Interviewer: The starting design is an antibody Fv against a TRASH domain-containing protein from the PVC group, with each chain numbered sequentially.

The target: MKILQLTAFLALSGSLLFTSSCGEAVSAKPYPLDTCLVSGEKLGEMGAPVVINHEGQEIKFCCKSCLPDFKEDPAKYLKKLTEKKD

The starting design: VH: QVQLQQPGTDLVKPGASVKLSCKASGYTSTFVEIHWVKQRPGQGLEWIGNIFLHKGYTNQNEKFKNKATLTVDKSSSTAYMHLSSLTSEDSAVYYCAILRRIDNYWGQGTTLTVSS VL: DIVMTQSQKFMSTSVGDRVSVTCKASQNVGNYLAWYQQKPGQSPKALIYSATKRHSGVPDRFTGSGSGTDFTLTISDVQSEDLTEYFCEQRYSEPWTFGGGTKLEIK

The predicted pose of the binder on its target:
């Protein structure tokens, strides 16, 4: 019966689609601190942390109000990540 | 000891405005936010928003964006809430609070009565 | 907005009993849930943070449980001073929202 060959080929083409889209290119580098990047406050003290992806780096804040400071001068705060070193 | 001091009562007429105060003391962090919470008689609590004493940044419940304006006097560690165009629906106890996970402190509340 | 539902507005109990106050969130709030007690004419008093942890000075007869959407405050060995009102609050997403309250009263 040749029907089994057709089903096997369809399964292989499906597998190829998954390999090109997996999250390695989308995955952000994990945030290495337990404190807000802007305020230095411990995460979770002011409700659920606010999480963004900034150019491939996961960033966490204590609240939404820290976003304006970060957006105004990201480099100022991103230095804290290189000083801490994972 | 953290303390949040509020005036006890205020009586105002419809259509007027009022500015409620909350003086904070005894906190150790330079990054402190004051929350405002409304409670109408026999009803639950409503979060109005918060303001950061150090920088004056605000987060506000959209429901109150045209009713309440939050400001701060950094030098006196005092938060203010300005309520405009008062109606009977604004008659409530208004609390200021620090609402952190562990650090949870409330003022005694200001009872606002809007009456003709 | 996340709606916090306390399905029973009133609950009857007796001193010495065990009573459970329930709170349901309209979406997953993780453990970002607090419980408050409020006596008439007073400001709210925090009882439980992070869904399950007692604030300092809160008697151990108060126990918080649950996560996600279903939460319970249990009071064992109810005392006369416990016959008052209880609220849940979520702090997962702004605006922060409170349950409508549950009043414990004498059976």
């Amino acid at each position: 019966m040749k029907i089994l060959q057709l089903t096997a080929f369809l399964a292989l083409s499906g597998s190829l689609l998954f390999t090109s889209s997996c999250g390695e290119a989308v995955s952000a580098k994990p945030y290495p601190l337990d404190t807000c990047l802007v305020s230095g406050e411990k995460l979770g003290e002011m409700g659920a942390p606010v999480v963004i992806n900034h150019e491939g780096q996961e960033i966490k804040f204590c609240c939404k109000s820290c976003l304006p400071d970060f957006k105004e001068d990201p480099a100022k705060y991103l230095k804290k990540l290189t000083e801490k070193k994972d | 000891q953290v303390q949040l001091q509020q005036p006890g009562t205020d009586l105002v007429k419809p259509g007027a405005s009022v500015k409620l105060s909350c003086k904070a003391s005894g906190y150790t962090s330079t990054f402190v936010e004051i929350h405002w919470v409304k409670q109408r008689p026999g009803q639950g609590l409503e979060w109005i928003g918060n303001i950061f004493l150090h920088k004056g940044y605000t987060n506000q419940n959209e429901k109150f964006k045209n009713k309440a304006t939050l400001t701060v006097d950094k030098s006196s560690s005092t938060a203010y809430m300005h309520l405009s165009s008062l109606t009977s629906e604004d008659s409530a106890v208004y609390y200021c609070a620090i609402l952190r996970r562990i650090d949870n402190y409330w003022g005694q509340g200001t009872t606002l009565t809007v009456s003709s | 907005d996340i709606v916090m539902t306390q399905s029973q507005k009133f609950m009857s109990t007796s001193v010495g009993d065990r009573v459970s106050v329930t709170c349901k969130a309209s979406q997953n709030v993780g453990n970002y849930l607090a419980w408050y007690q409020q006596k008439p004419g007073q400001s709210p008093k925090a009882l439980i943070y992070s869904a399950t942890k007692r604030h300092s000075g809160v008697p151990d007869r108060f126990t918080g449980s649950g996560s996600g959407t279903d939460f319970t405050l249990t009071i064992s060995d109810v005392q006369s001073e416990d016959l008052t009102e209880y609220f849940c609050e979520q702090r997962y997403s702004e605006p922060w929202t409170f349950g409508g309250g549950t009043k414990l009263e004498i059976k």

How does it sit?

Designer: Every pose and binding effect here is a judgment from computed structures, with nothing measured. Heavy-chain Phe31, Glu33 and Phe52 and light-chain Trp96 gather around target Met46. Heavy-chain Arg100, Arg101 and Lys55 form salt bridges with target Glu41, Glu45 and Asp69, respectively, while light-chain Tyr32 lies against target Gly47 and Ala48. This is our first template, the design each mutant is compared with.

Interviewer: Describe briefly the predicted binding consequence of heavy-chain R100N + light-chain E94K.

Designer: A steep decline. The mutant has no reliable pose. Asn100 lacks the charge that pairs Arg100 with target Glu41, and Lys94 puts a positive charge near target Lys64. Either could be responsible.

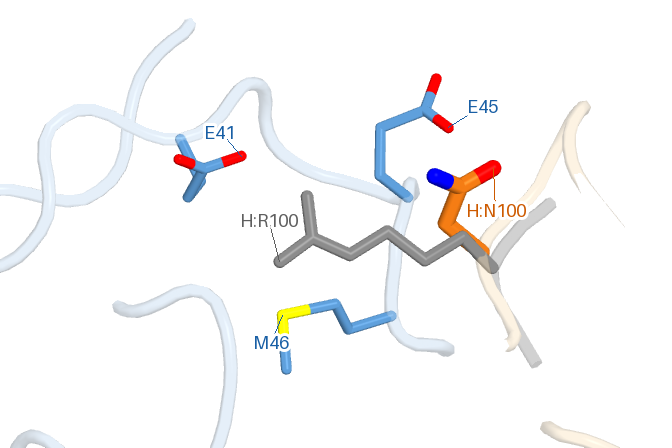
Heavy-chain R100N overlaid on the starting pose near target Glu41, Glu45 and Met46, with the old side chain gray, the new one orange and target residues blue. These views use one predicted model apiece and draw its polar contacts as dashes; a bond that most other predictions lack is treated as absent in the text.

Interviewer: Assume heavy-chain R101Y + light-chain Y32I are introduced. Is binding predicted to drop?

Designer: Yes, it's predicted to drop. Tyr101 cannot keep arginine's salt bridge with target Glu45, and Ile32 removes the ring lying on target Gly47 and Ala48. The pose is too uncertain to say what either does instead.

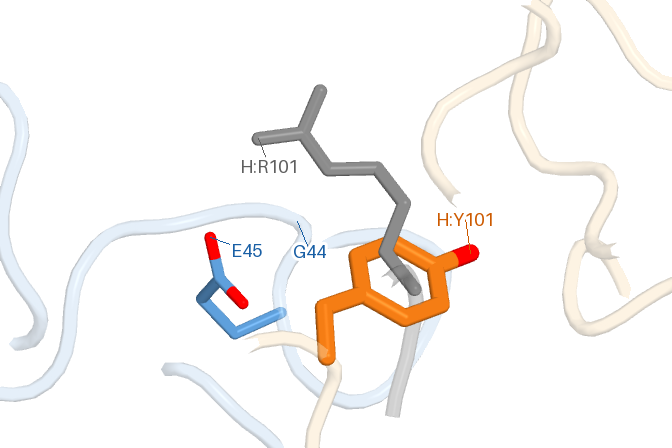
Heavy-chain R101Y with target Gly44 and Glu45.

Interviewer: Predict the direction in which heavy-chain I102R shifts affinity.

Designer: Neither direction; affinity is likely unchanged. Ile102, in CDR-H3, only grazes target Glu45, and so does the arginine. Bringing opposite charges near each other doesn't ensure a salt bridge.

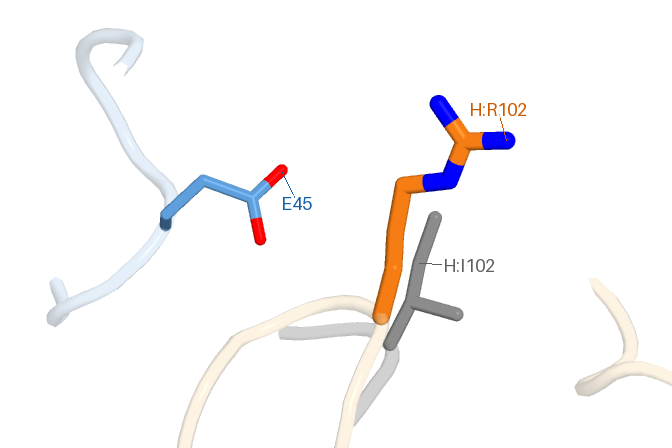
Heavy-chain I102R with target Glu45.

Interviewer: What would you expect heavy-chain R101Q to do to binding strength, if anything?

Designer: Probably strengthen it. The salt bridge with target Glu45 goes, but Gln101 keeps the backbone-to-backbone hydrogen bond there, packs against target Gly44 and hydrogen-bonds to its backbone. The shorter, neutral amide seems to fit this loop better. Light-chain Glu94 also gains a salt bridge with target Lys64. This mutant becomes the template.

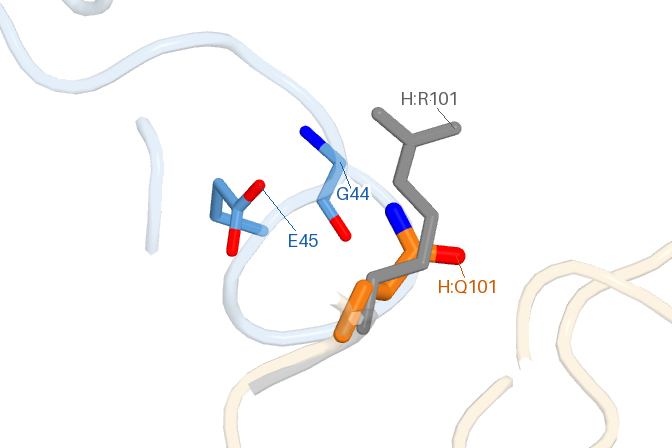
Heavy-chain R101Q with target Gly44 and Glu45.

Interviewer: Give me the predicted consequence of heavy-chain T30K.

Designer: Decline. Neither threonine nor lysine at this CDR-H1 position holds a steady contact with the target, and neighboring Ser29 gains a hydrogen bond to target Glu41. The contacts leave the drop unexplained.

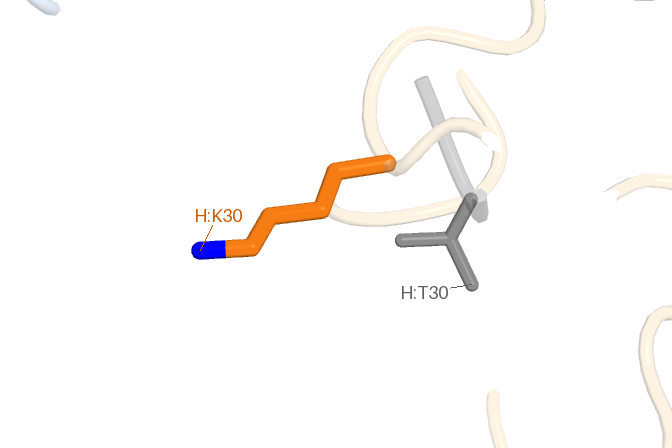
Heavy-chain T30K, with no target residue close enough to draw.

Interviewer: Suppose we introduce light-chain Y32R. Is binding predicted to fall?

Designer: Yes, it's predicted to fall. Tyr32, in CDR-L1, covers target Gly47, Ala48 and Pro49. Arginine adds hydrogen bonds to the backbone of Gly44 and Gly47 but leaves Pro49, and light-chain Arg91 and Tyr92 lose their contacts with Ala48. A flat ring may suit these small residues better.

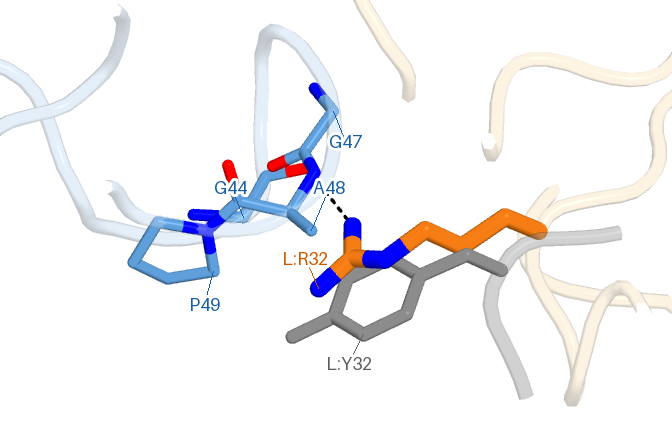
Light-chain Y32R with target Gly44, Gly47, Ala48 and Pro49.

Interviewer: Which way does heavy-chain F31V + I102T shift affinity?

Designer: Downward; affinity likely drops. Phe31 spans target Ser39, Glu41, Met46, Cys62 and Cys66, whereas valine reaches only Glu41. Thr102 adds a hydrogen bond to target Glu45. The lost packing may outweigh that, though the pairing prevents a firm attribution.

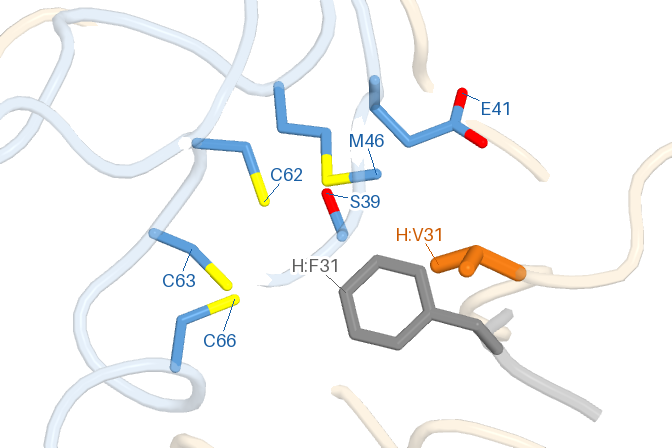
Heavy-chain F31V with target Ser39, Glu41, Met46, Cys62, Cys63 and Cys66.

Interviewer: What do you expect light-chain R91N to do to binding?

Designer: Probably nothing. This CDR-L3 residue hydrogen-bonds to target Ala48 backbone to backbone, which asparagine does equally well. It adds packing on target Gly47, while heavy-chain Gln101 loses some contact with the same loop. Arg91 stays.

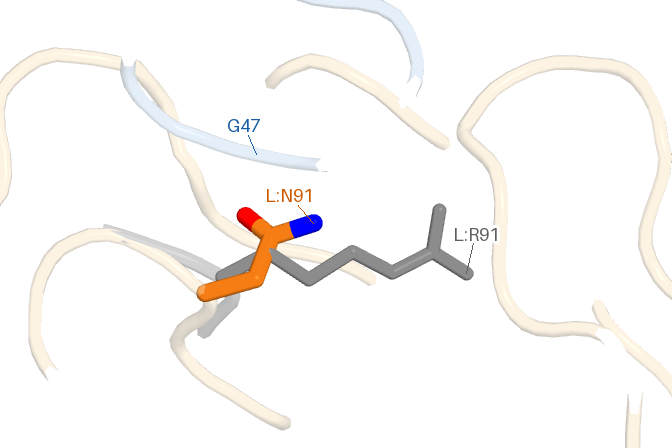
Light-chain R91N with target Gly47.

Interviewer: Sum up the predicted consequence of heavy-chain E33Q + F52D.

Designer: Improvement. Gln33 trades packing on target Met46 for a hydrogen bond to target Ser65. In CDR-H2, Asp52 gives up phenylalanine's packing on Met46, Cys63 and Ser65 and makes no steady contact. Meanwhile heavy-chain Phe31 reaches Cys63 and light-chain Trp96 settles against Met46. Removing the charge at position 33 may help, but I can't separate the replacements. Both enter the template.

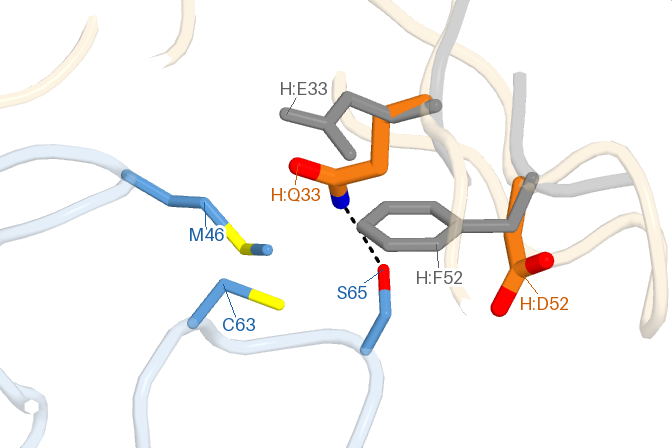
Heavy-chain E33Q + F52D with target Met46, Cys63 and Ser65.

Interviewer: With heavy-chain F31S, is binding predicted to drop?

Designer: Yes, a drop is predicted. Phe31 now rests on target Glu41, Met46, Cys62, Cys63 and Cys66. Serine merely brushes Glu41 and Met46, and is probably too small and polar for this largely hydrophobic patch.

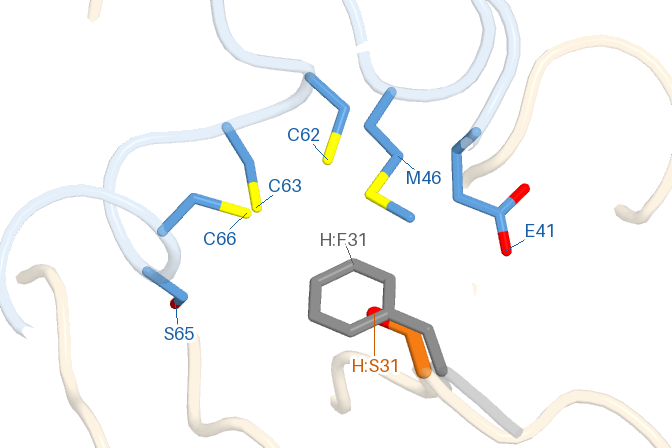
Heavy-chain F31S with target Glu41, Met46, Cys62, Cys63, Ser65 and Cys66.

Interviewer: Predict how heavy-chain T30K + F31V moves affinity.

Designer: Upward; affinity likely rises. Position 30 goes from no steady contact to packing on target Glu41, and both new residues hydrogen-bond to Glu41 through their backbones. Val31 leaves the target's cysteines but keeps Met46, and heavy-chain Gln33 picks up Cys63. Each replacement appeared in a mutant predicted to be weaker, so I infer that the loop reseats with this pairing, the changes at positions 33 and 52, or both. The template takes the pair.

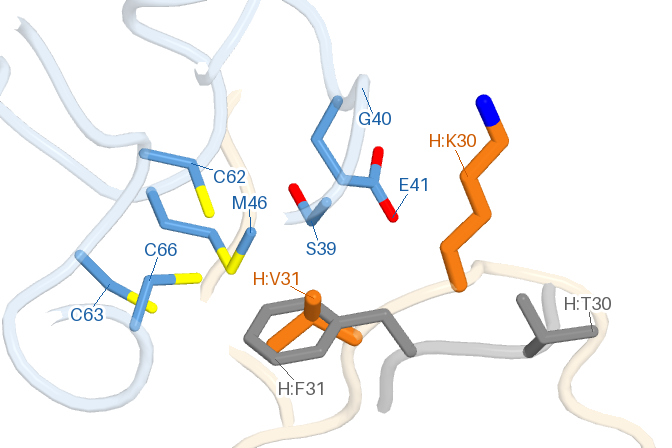
Heavy-chain T30K + F31V with target Ser39, Gly40, Glu41, Met46, Cys62, Cys63 and Cys66.

Interviewer: What would you expect from heavy-chain Q33L?

Designer: Probably stronger binding. Gln33 touches target Cys63 and hydrogen-bonds to target Ser65. Leucine packs on both Met46 and Cys63, and heavy-chain Asp52 takes over the bond to Ser65. A hydrophobic side chain plausibly suits those sulfur-bearing neighbors, especially when another residue can satisfy the serine. Leu33 joins the template.

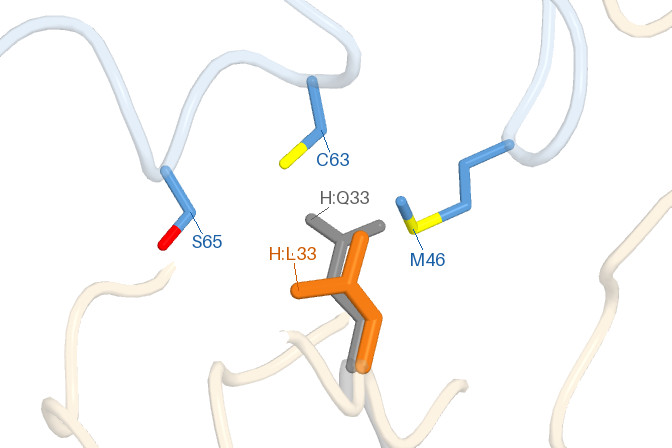
Heavy-chain Q33L with target Met46, Cys63 and Ser65.

Interviewer: What is the predicted consequence of heavy-chain I102T alone?

Designer: None. Where isoleucine grazes target Glu45, threonine hydrogen-bonds to it. But heavy-chain Arg100 and Gln101 lose packing on Glu45 and Gly44, respectively, so the changes may cancel. Ile102 remains.

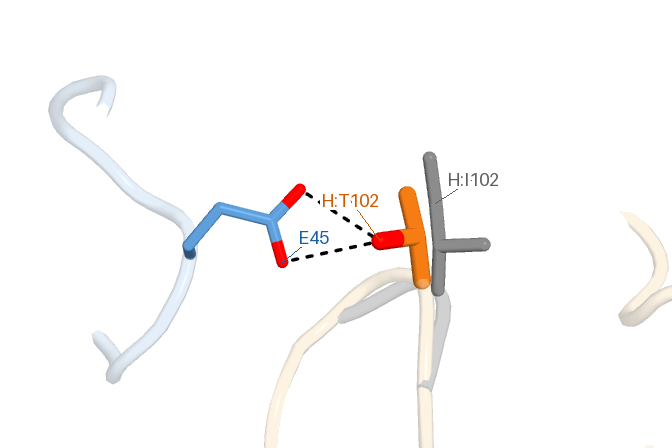
Heavy-chain I102T with target Glu45.

Interviewer: Assume light-chain E94D is introduced. Is binding predicted to weaken?

Designer: No, it's predicted to stay level. The shorter aspartate loses glutamate's packing on target Lys64 but keeps the salt bridge. The charge seems to matter more than the length, and the template keeps Glu94.

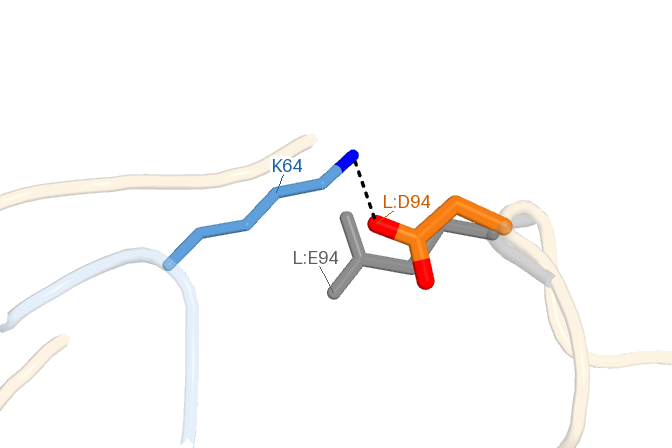
Light-chain E94D with target Lys64.

Interviewer: In which direction does heavy-chain T58V + light-chain E94D shift affinity?

Designer: Neither; affinity likely stays about the same. Position 58, in CDR-H2, has no steady target contact as threonine or valine. Asp94 both packs and pairs with target Lys64, as glutamate does. Neither replacement is kept.

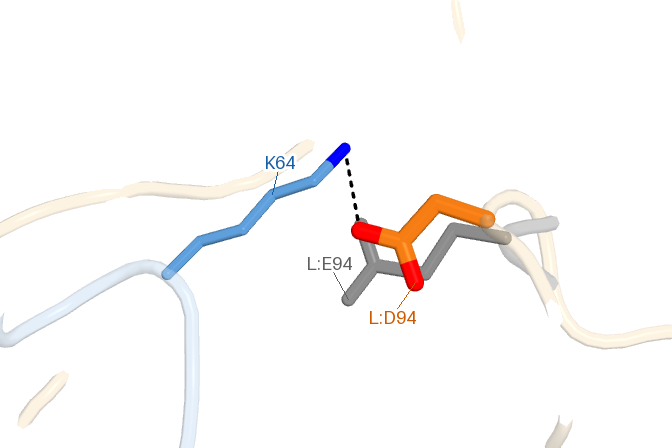
Light-chain E94D, from the paired mutant, with target Lys64.

Interviewer: What would heavy-chain V31F + L33G be expected to do to binding?

Designer: Probably weaken it greatly. Glycine has no side chain to replace leucine's packing on target Met46 and Cys63. The restored Phe31 packs only on target Ser39, abandoning valine's contacts with Glu41 and Met46, and heavy-chain Asp52 lets go of target Ser65. Both replacements may contribute.

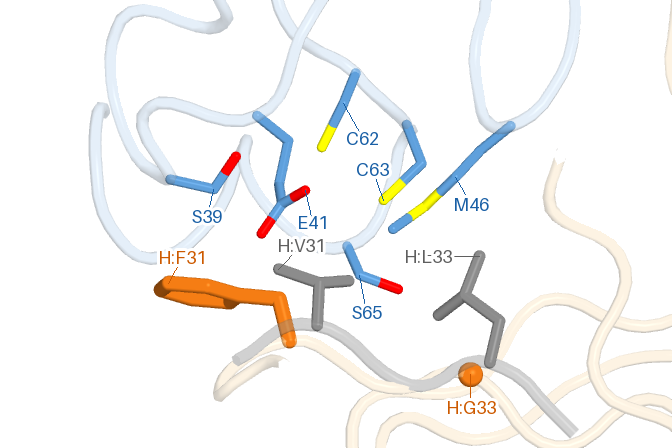
Heavy-chain V31F + L33G with target Ser39, Glu41, Met46, Cys62, Cys63 and Ser65.

Interviewer: Describe the predicted consequence of heavy-chain L33S briefly.

Designer: A sharp decline. Serine scarcely reaches target Met46 and loses Cys63, and heavy-chain Asp52 again loses its hydrogen bond to target Ser65. With only position 33 changed, this suggests leucine's bulk both fills the space and supports a neighboring polar contact.

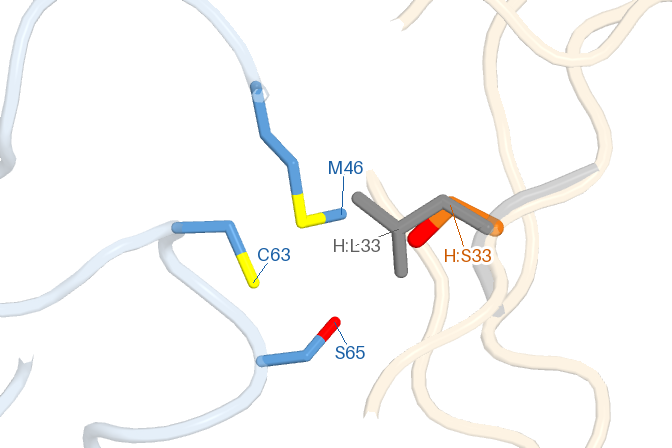
Heavy-chain L33S with target Met46, Cys63 and Ser65.

Interviewer: Which design comes out best overall?

Designer: The one with heavy-chain T30K + F31V + E33L + F52D + R101Q and the original light chain. It is predicted to bind far better than the start, with a confidently modelled interface.

Its sequence: VH: QVQLQQPGTDLVKPGASVKLSCKASGYTSKVVLIHWVKQRPGQGLEWIGNIDLHKGYTNQNEKFKNKATLTVDKSSSTAYMHLSSLTSEDSAVYYCAILRQIDNYWGQGTTLTVSS VL: DIVMTQSQKFMSTSVGDRVSVTCKASQNVGNYLAWYQQKPGQSPKALIYSATKRHSGVPDRFTGSGSGTDFTLTISDVQSEDLTEYFCEQRYSEPWTFGGGTKLEIK

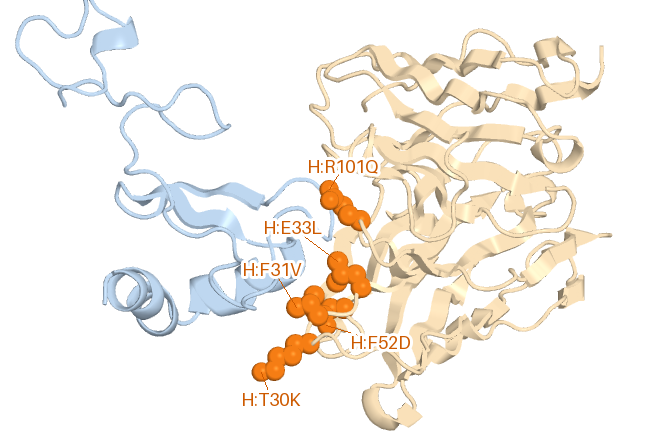
The whole final complex, with the target pale blue, the binder pale orange and side chains that differ from the start as orange spheres.

Interviewer: So what does this target want from a binder?

Designer: The predictions favor hydrophobic packing around target Met46, bordered by polar contacts. Heavy-chain Leu33 covers Met46 and Cys63, with heavy-chain Val31 and light-chain Trp96 also on Met46. Valine at 31 is favored only in context, alongside Lys30 and the changes at 33 and 52.

Along the target's loop, they favor a neutral amide at heavy-chain 101 for Gly44 and Glu45, and an aromatic ring at light-chain 32 for Gly47 through Pro49. Heavy-chain Arg100 keeps its salt bridge with Glu41. On the helical side, either acid at light-chain 94 serves target Lys64, heavy-chain Asp52 hydrogen-bonds to Ser65, and heavy-chain Lys55 and Tyr57 hold Asp69, though those last two are never varied.

They argue against tiny side chains at heavy-chain 33, serine at heavy-chain 31, arginine at light-chain 32, and removing heavy-chain Arg100 while reversing the charge at light-chain 94. Extra hydrogen bonds bring no predicted gain when they cost the packing around them.